# Side-chain recognition between a minibinder and an archaeal riboflavin kinase

Target, riboflavin kinase from Archaea: MRSLEITKDLRSYFFILYKLAELGARDRTVKLSTGFIAEKLNLSQQTVSRQLIELERKGWIRRTAAREGSLIRLTEAGEAQLRAVHSALDALFEEKRPISIMIEGVVFSGLGEGAYYITRKRYREQFIEKLGFDPYPGTLNLKLVSEYDIQMRRELDARPGVDIEGFRDENRTYGPVKCFPARINGREDGEVVLALRTHYNSSVIEIISPHYLRGALKLKDGNKVKVEVFLREI

Starting minibinder: MSEEEKDRDNANRILFALRYQFGYGLEGIRVSYDEEEEAYVLHVKEPTEALLEALRRRGYEFEVKENKIIFSRETQERLLR

The predicted pose of the binder on its target:
Amino acid sequence: MRSLEITKDLRSYFFILYKLAELGARDRTVKLSTGFIAEKLNLSQQTVSRQLIELERKGWIRRTAAREGSLIRLTEAGEAQLRAVHSALDALFEEKRPISIMIEGVVFSGLGEGAYYITRKRYREQFIEKLGFDPYPGTLNLKLVSEYDIQMRRELDARPGVDIEGFRDENRTYGPVKCFPARINGREDGEVVLALRTHYNSSVIEIISPHYLRGALKLKDGNKVKVEVFLREI
Amino acid sequence: MSEEEKDRDNANRILFALRYQFGYGLEGIRVSYDEEEEAYVLHVKEPTEALLEALRRRGYEFEVKENKIIFSRETQERLLR
Repeated sequence: MRSLEITKDLRSYFFILYKLAELGARDRTVKLSTGFIAEKLNLSQQTVSRQLIELERKGWIRRTAAREGSLIRLTEAGEAQLRAVHSALDALFEEKRPISIMIEGVVFSGLGEGAYYITRKRYREQFIEKLGFDPYPGTLNLKLVSEYDIQMRRELDARPGVDIEGFRDENRTYGPVKCFPARINGREDGEVVLALRTHYNSSVIEIISPHYLRGALKLKDGNKVKVEVFLREI
Repeated sequence: MSEEEKDRDNANRILFALRYQFGYGLEGIRVSYDEEEEAYVLHVKEPTEALLEALRRRGYEFEVKENKIIFSRETQERLLR
């Protein structure tokens, strides 16, 4: 929801509603006089009194008479008005937020192939230059079990990432790799690496990091891991 | 943990915090602790106006010296949070 509709009511009553919330009426019932509210809003008491009547009629506040003022609390409907403005202001000031997907997998041990690939000089130099860190010489390998997670992994094939160029040496051809920033179990940082010519199918993901992720997260084969993968907008 | 290890660890945390927010806009950028500046520094090939404006829009405070963007203490604390 990116555009705020400015209704006549929102235009007329936003600031008194905001001020009541600031004075505590969002969190609890507060005792306030029209004179005090008027001072805070730089309005007449008469104007504030009319605005409070309208807020109550609209169901944006609850109000009960008291000896020296009123007991006032914002309702859910009143709070929703403030939240709509907050969301619209967030959208106006927000840098484009990264899109992310969640992938869950199960830790397994490979045959060391991840360590072999990522330690190749021509790959490692690109990881350092393009990703900004020198990877731990190994990967965290996850087997994806649910069809949902496998589908999410396939989404990465179509998404732009950081491209690591393939190369040849005297022994073999090393394919291109695509990388995505990732957060593992909400705590550790890394990059999901997709080799375009991998011996693993789309039910596996590999993760590199400046840290030994198994040690840092105390992971063993069979443990479930949640990976938040950050995407760039298309 | 040694001071060097702590500084490298914090630099990596700052790097990833920025990459989560800016994505490919920060490709080819490194972070390290600079002892002379007593601050974490973002190393760039060229401090383009687009990059600097993007950092300012996030409320980050920094100084630019050649190919270094030097974060204020308050900004470093925000990024390490």

All structures and effects described here were predicted by a model, and none was measured in an experiment.

## The binder loop at position 27

The first variant carried E27→Y in a binder loop and was predicted to be tolerated. Glutamate had touched the target's V162; tyrosine also reached L131 and P181 and hydrogen-bonded to E191. The extra contacts brought no advantage, so the starting design remained the reference, the best design so far.

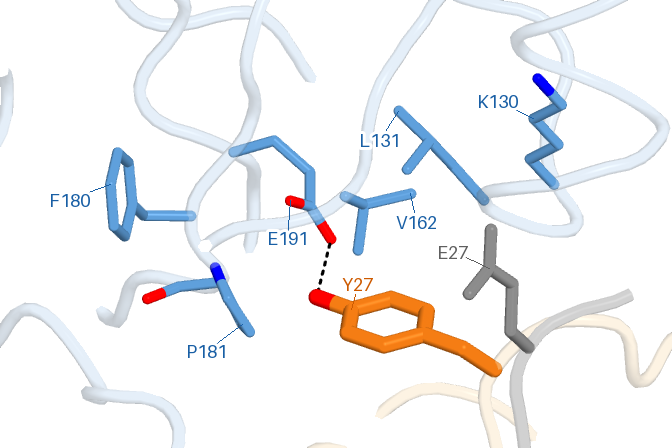
E27→Y near target L131, V162, P181 and E191, with the old side chain gray, the new one orange and target residues blue. Dashes in these pictures mark polar contacts in a single prediction; the text counts only contacts that most of the models share.

With E27→M, predicted binding was weaker. Glutamate's contact with target V162 gave way to an uncertain pose, leaving the cause unclear. Since tyrosine was accepted, a polar tip may have mattered here.

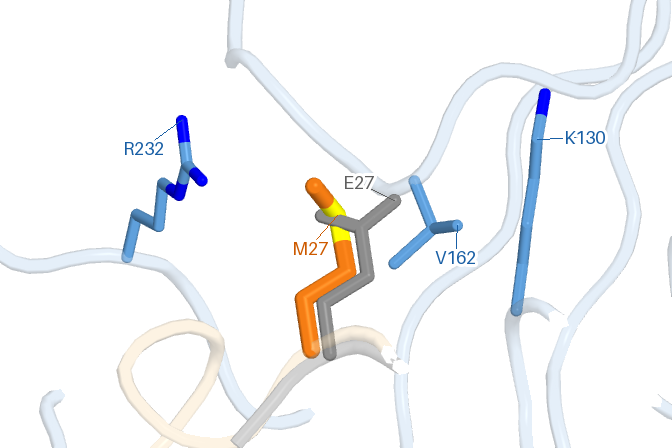
E27→M with target K130, V162 and R232.

## The hydrophobic face of helix 1

Predicted affinity fell sharply with F16→K in the binder's first helix. The phenyl ring had rested against target F133, D189, G190 and P210, whereas lysine could not be placed reliably. A flexible, charged chain probably suited this patch poorly, despite the nearby aspartate.

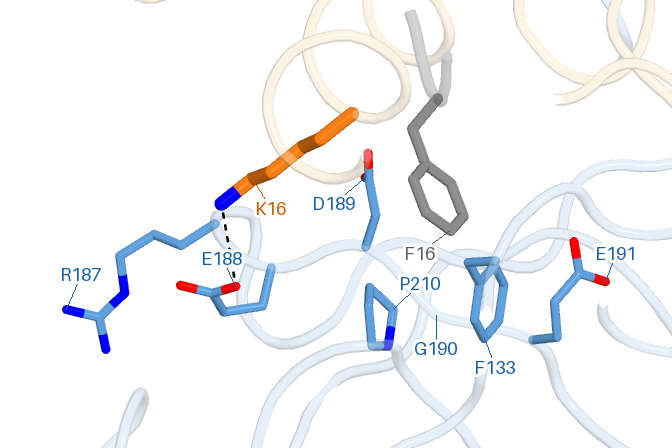
F16→K with target F133, D189, G190 and P210.

F16→N also gave a much poorer predicted binder. No dependable pose emerged, but a small polar amide would plausibly fail to cover target F133 and P210 as the ring had.

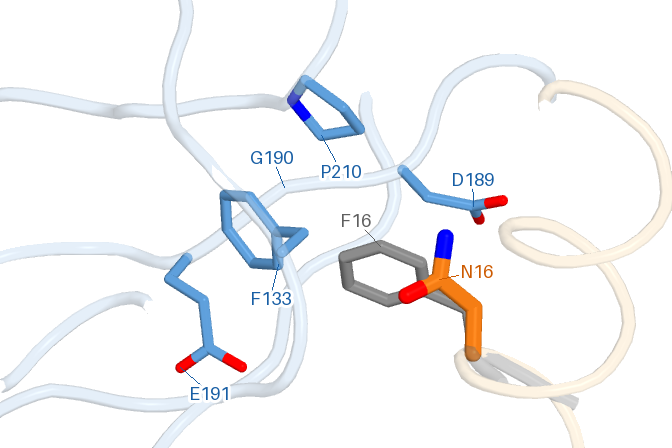
F16→N, laid onto the earlier design's pose, with target F133, D189, G190 and P210.

The substitution F16→I was predicted to be severely damaging, and its placement was again uncertain. Because isoleucine is nonpolar, the results together suggested that the patch around target F133 required the size and flat shape of a ring as well as hydrophobicity.

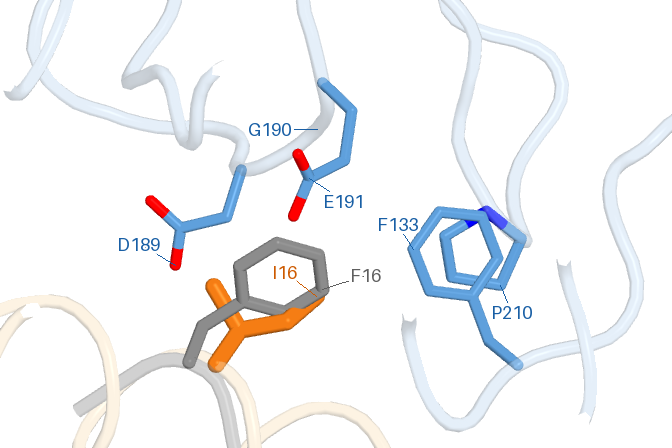
F16→I with target F133, D189, G190 and P210.

At the adjacent helix position, L15→R had a negative predicted effect. Leucine had lain against target G132 and F133. Arginine's position was unresolved, though burying a charge on that surface would probably be costly.

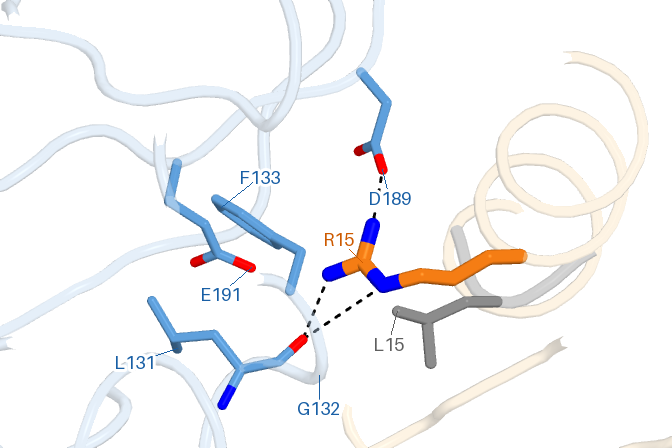
L15→R with target L131, G132 and F133.

## The loop and the adjoining end of helix 1

G28→Y, in the binder loop, left predicted binding about the same. The main-chain hydrogen bond to target K130 survived, and the new ring leaned on E129 and K130. That bond evidently did not require glycine.

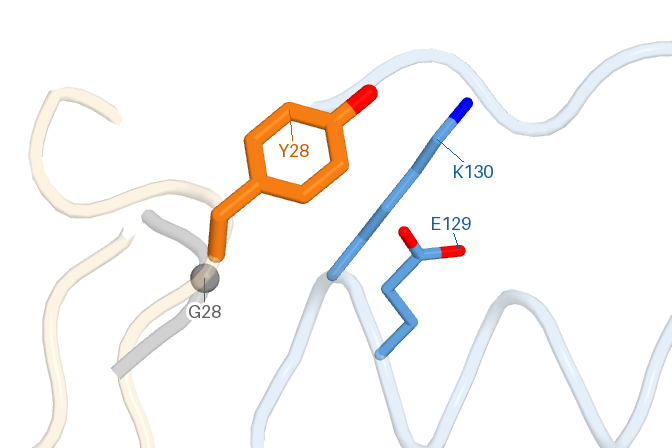
G28→Y with target E129 and K130.

In helix 1, R19→M was predicted to be tolerated. A salt bridge to target E191 was exchanged for nonpolar contact with P181, while binder Y24 gained contact with target F180 and a backbone hydrogen bond to R232. These gains may have offset the lost charge pair.

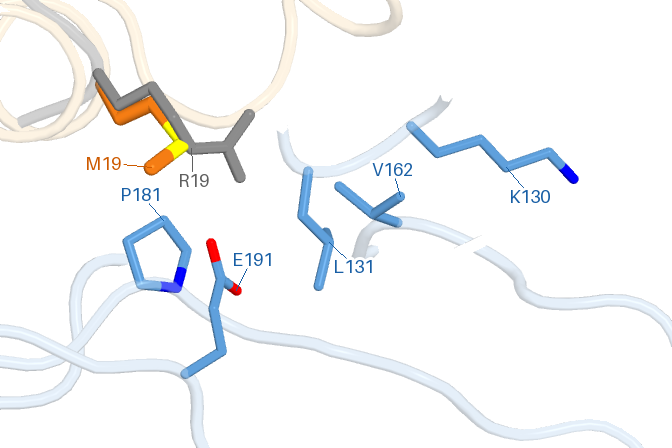
R19→M with target P181 and E191.

Predicted affinity hardly moved with the loop substitution G23→Y. Neither residue engaged the target consistently, and binder Y24 lost its contact with target V162 at no apparent cost.

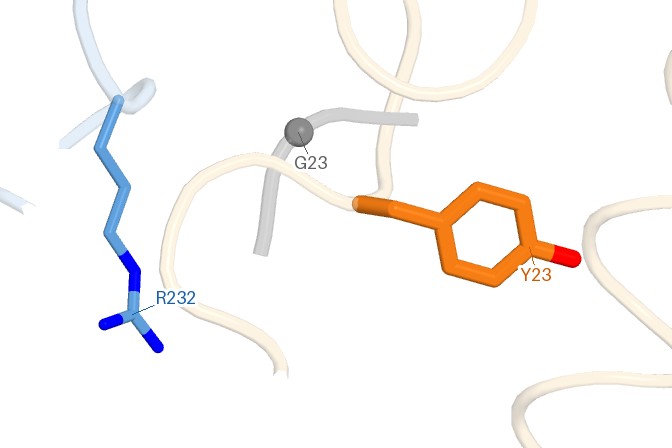
G23→Y with target R232.

Farther along the loop, I29→K had a neutral predicted effect. Both side chains merely grazed target G132, although binder Y20 lost its hold on target D189 and its hydrogen bond to the A182 backbone. The starting design was still the reference.

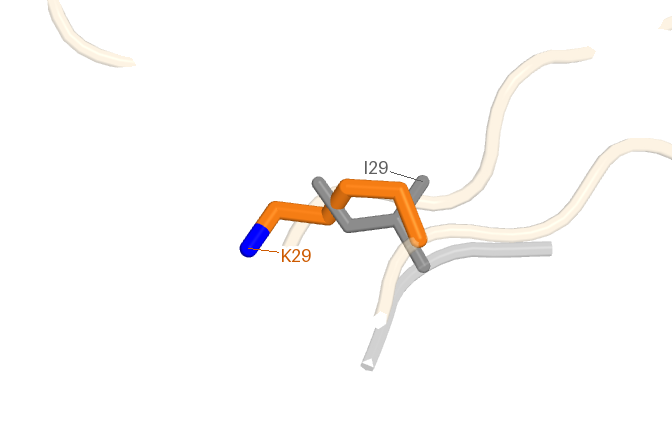
I29→K, with no target residue close enough to be drawn.

Y20→R in helix 1 was predicted to be advantageous and was carried forward. Tyrosine had spanned target P181, A182, R183, D189 and F230, hydrogen-bonding to D189 and the A182 backbone. Arginine stayed against R183 and F230 and formed a salt bridge with D189, which perhaps outweighed repulsion from R183.

Neighboring changes may have contributed. Binder R19 met target P181, binder F22 met target I234, and binder G23 formed a main-chain hydrogen bond with target R232, which binder Y24 no longer touched.

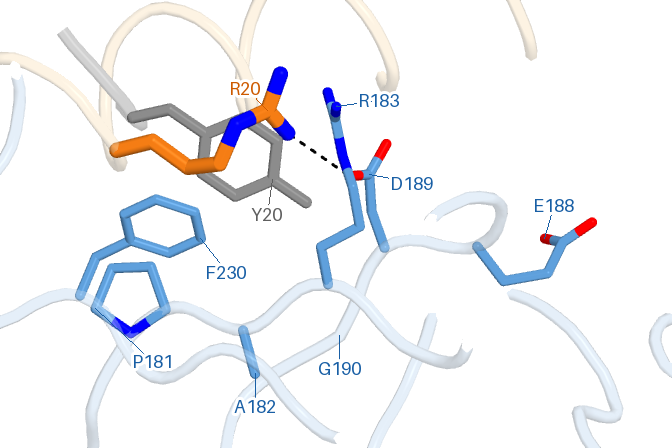
Y20→R with target R183, D189 and F230.

Against this new reference, R19→Q weakened predicted binding. Glutamine kept contact with target P181 and hydrogen-bonded to the L131 backbone, but gave up the E191 salt bridge. Binder F22, G23 and Y24 also lost interactions with the target's C-terminal tail, though Y24 regained target R232. Methionine had been tolerated in the earlier background, so lost charge alone seemed an incomplete explanation.

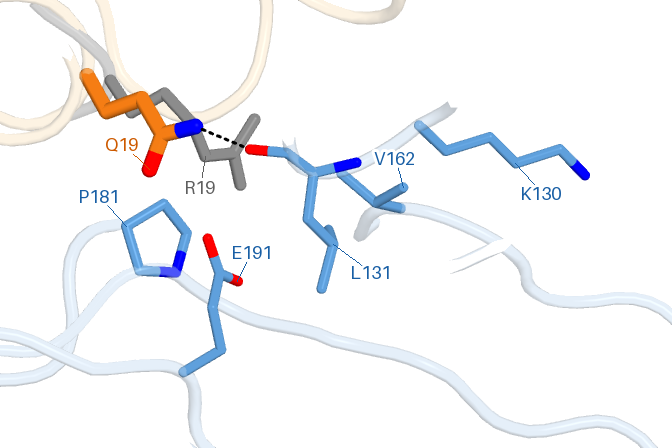
R19→Q with target L131, P181 and E191.

## The loop beside target G161

Predicted affinity rose with Y24→S, and this variant became the reference. Tyrosine had contacted target P160, G161 and E233, with a hydrogen bond to E233. Serine remained against G161 and hydrogen-bonded to the backbones of P160 and R232. A compact residue may have fitted this stretch of main chain better, even though binder G23 lost its bond to target R232 and binder R57 its salt bridge to target E95.

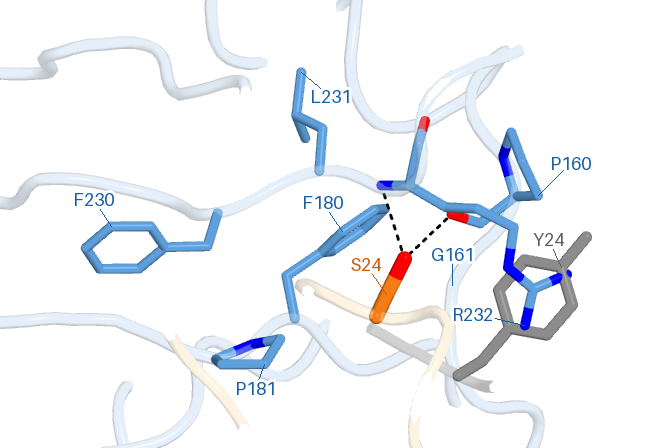
Y24→S with target P160, G161 and R232.

S24→P gave a better predicted binder and was adopted in turn. In place of serine's hydrogen bonds, proline nestled among target G161, F180, P181, L231 and R232. Its small nonpolar ring probably filled the site well and may also have stiffened the loop.

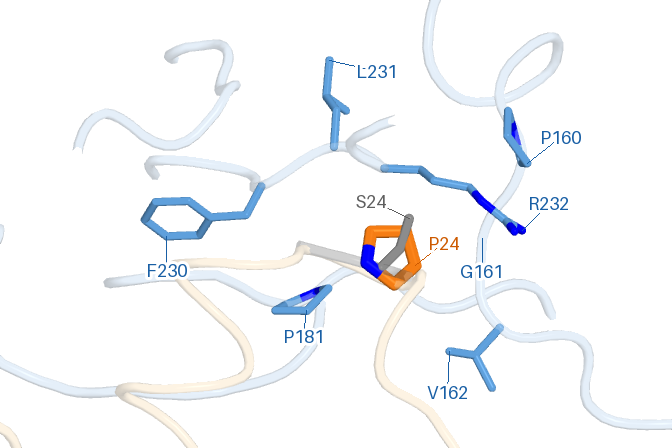
S24→P with target G161, P181, L231 and R232.

## The loop and the surrounding helices

Together, I29→V in the loop and R78→E in helix 3 strengthened predicted binding, and both entered the reference. Binder position 29 still only skimmed the target around E129 to G132, and position 78 had no lasting contact before or after. Binder E27 gained contact with target K130, while binder R58 lost a salt bridge to target E233. These contacts did not explain the gain, and neither substitution could be credited alone.

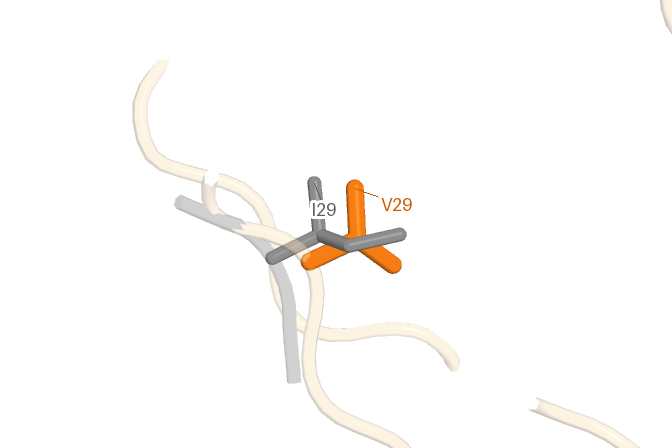
I29→V, with no target residue close enough to be drawn.

The pairing of L15→I in helix 1 with P24→I in the loop was predicted to be damaging. Unlike leucine, binder I15 missed target F133 and only brushed L131 and G132. Binder I24 kept target G161 but traded P181, L231 and R232 for V162 and E233. Either β-branched side chain could have fitted less well.

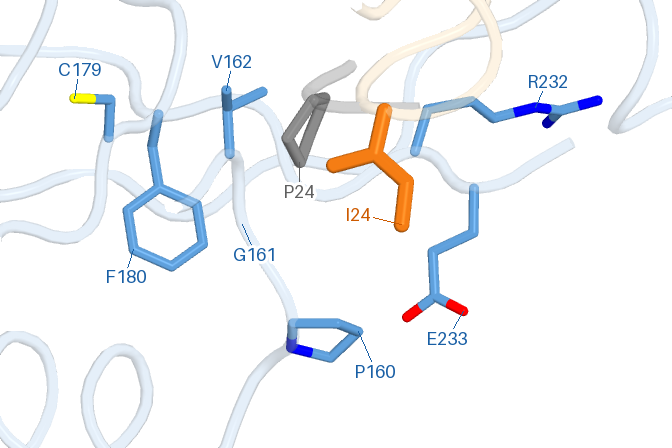
P24→I with target G161, V162, R232 and E233.

With Q21→R in helix 1 and V29→Q in the loop, predicted affinity fell steeply. Binder Q21 had hydrogen-bonded to the backbone of target K96, whereas arginine scarcely reached P98. Binder position 29 stayed peripheral, and E27 lost contact with target K130. The missing hydrogen bond was a plausible cause, but the two substitutions could not be separated.

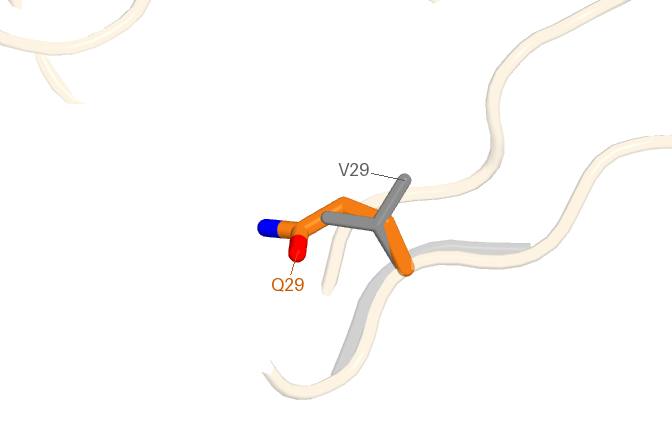
V29→Q, with no target residue close enough to be drawn.

Combining P24→R and E27→R in the loop had a strongly negative predicted effect. Binder R24 lay against target P160 and G161 and bonded to the G161 backbone, abandoning proline's contacts with P181, L231 and R232. Binder R27 retained target V162 but lost K130. New backbone hydrogen bonds, from binder Q21 to target R232 and binder F22 to target I234, did not compensate. Bulk, or added positive charge near target K130 and R232, may have been responsible.

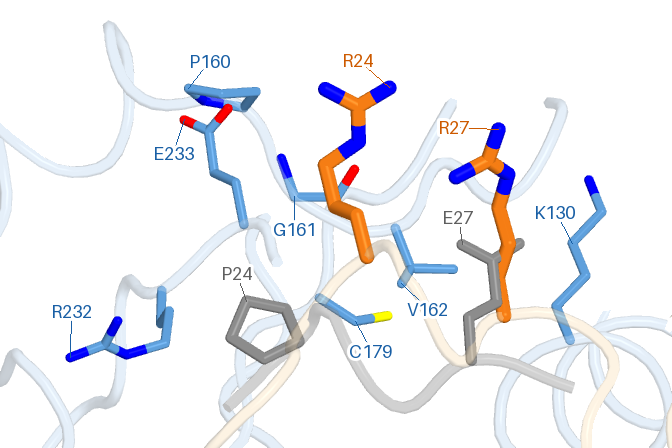
P24→R and E27→R with target K130, P160, G161, V162 and R232.

## The interface as a whole

The best design overall carried Y20→R, Y24→P (by way of serine), I29→V and R78→E. Its predicted binding was far stronger than that of the starting design, and its interface was modelled with confidence.

Final minibinder: MSEEEKDRDNANRILFALRRQFGPGLEGVRVSYDEEEEAYVLHVKEPTEALLEALRRRGYEFEVKENKIIFSRETQEELLR

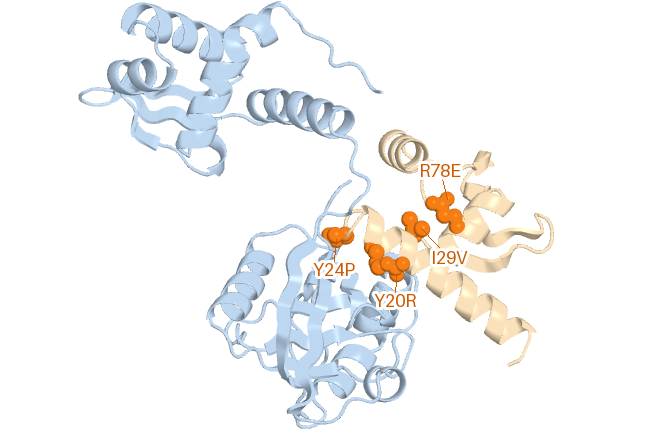
The final complex, with the target pale blue, the binder pale orange and side chains that differ from the start as orange spheres.

The predictions favored a nonpolar anchor on helix 1, with binder F16 against target F133 and P210 and binder L15 alongside. Next to it, they preferred arginine to tyrosine at binder position 20, paired with target D189. Binder position 19 accepted arginine, bridging to target E191, or methionine in the starting background, which suggested a need for a long side chain with a nonpolar stem.

In the binder loop, they favored a compact residue at position 24, especially proline seated against target G161, P181, L231 and R232. Binder Q21, bonded to the target's K96 backbone, seemed worth retaining, while V29 and E78 were supported only as a pair. Tyrosine at binder positions 23, 27 or 28 offered no predicted gain.

The changes to avoid in the binder were nonaromatic residues at 16, arginine at 15, glutamine at 19 and methionine at 27. The predictions also disfavored isoleucine at both 15 and 24, arginine at 21 with glutamine at 29, and arginine at both 24 and 27.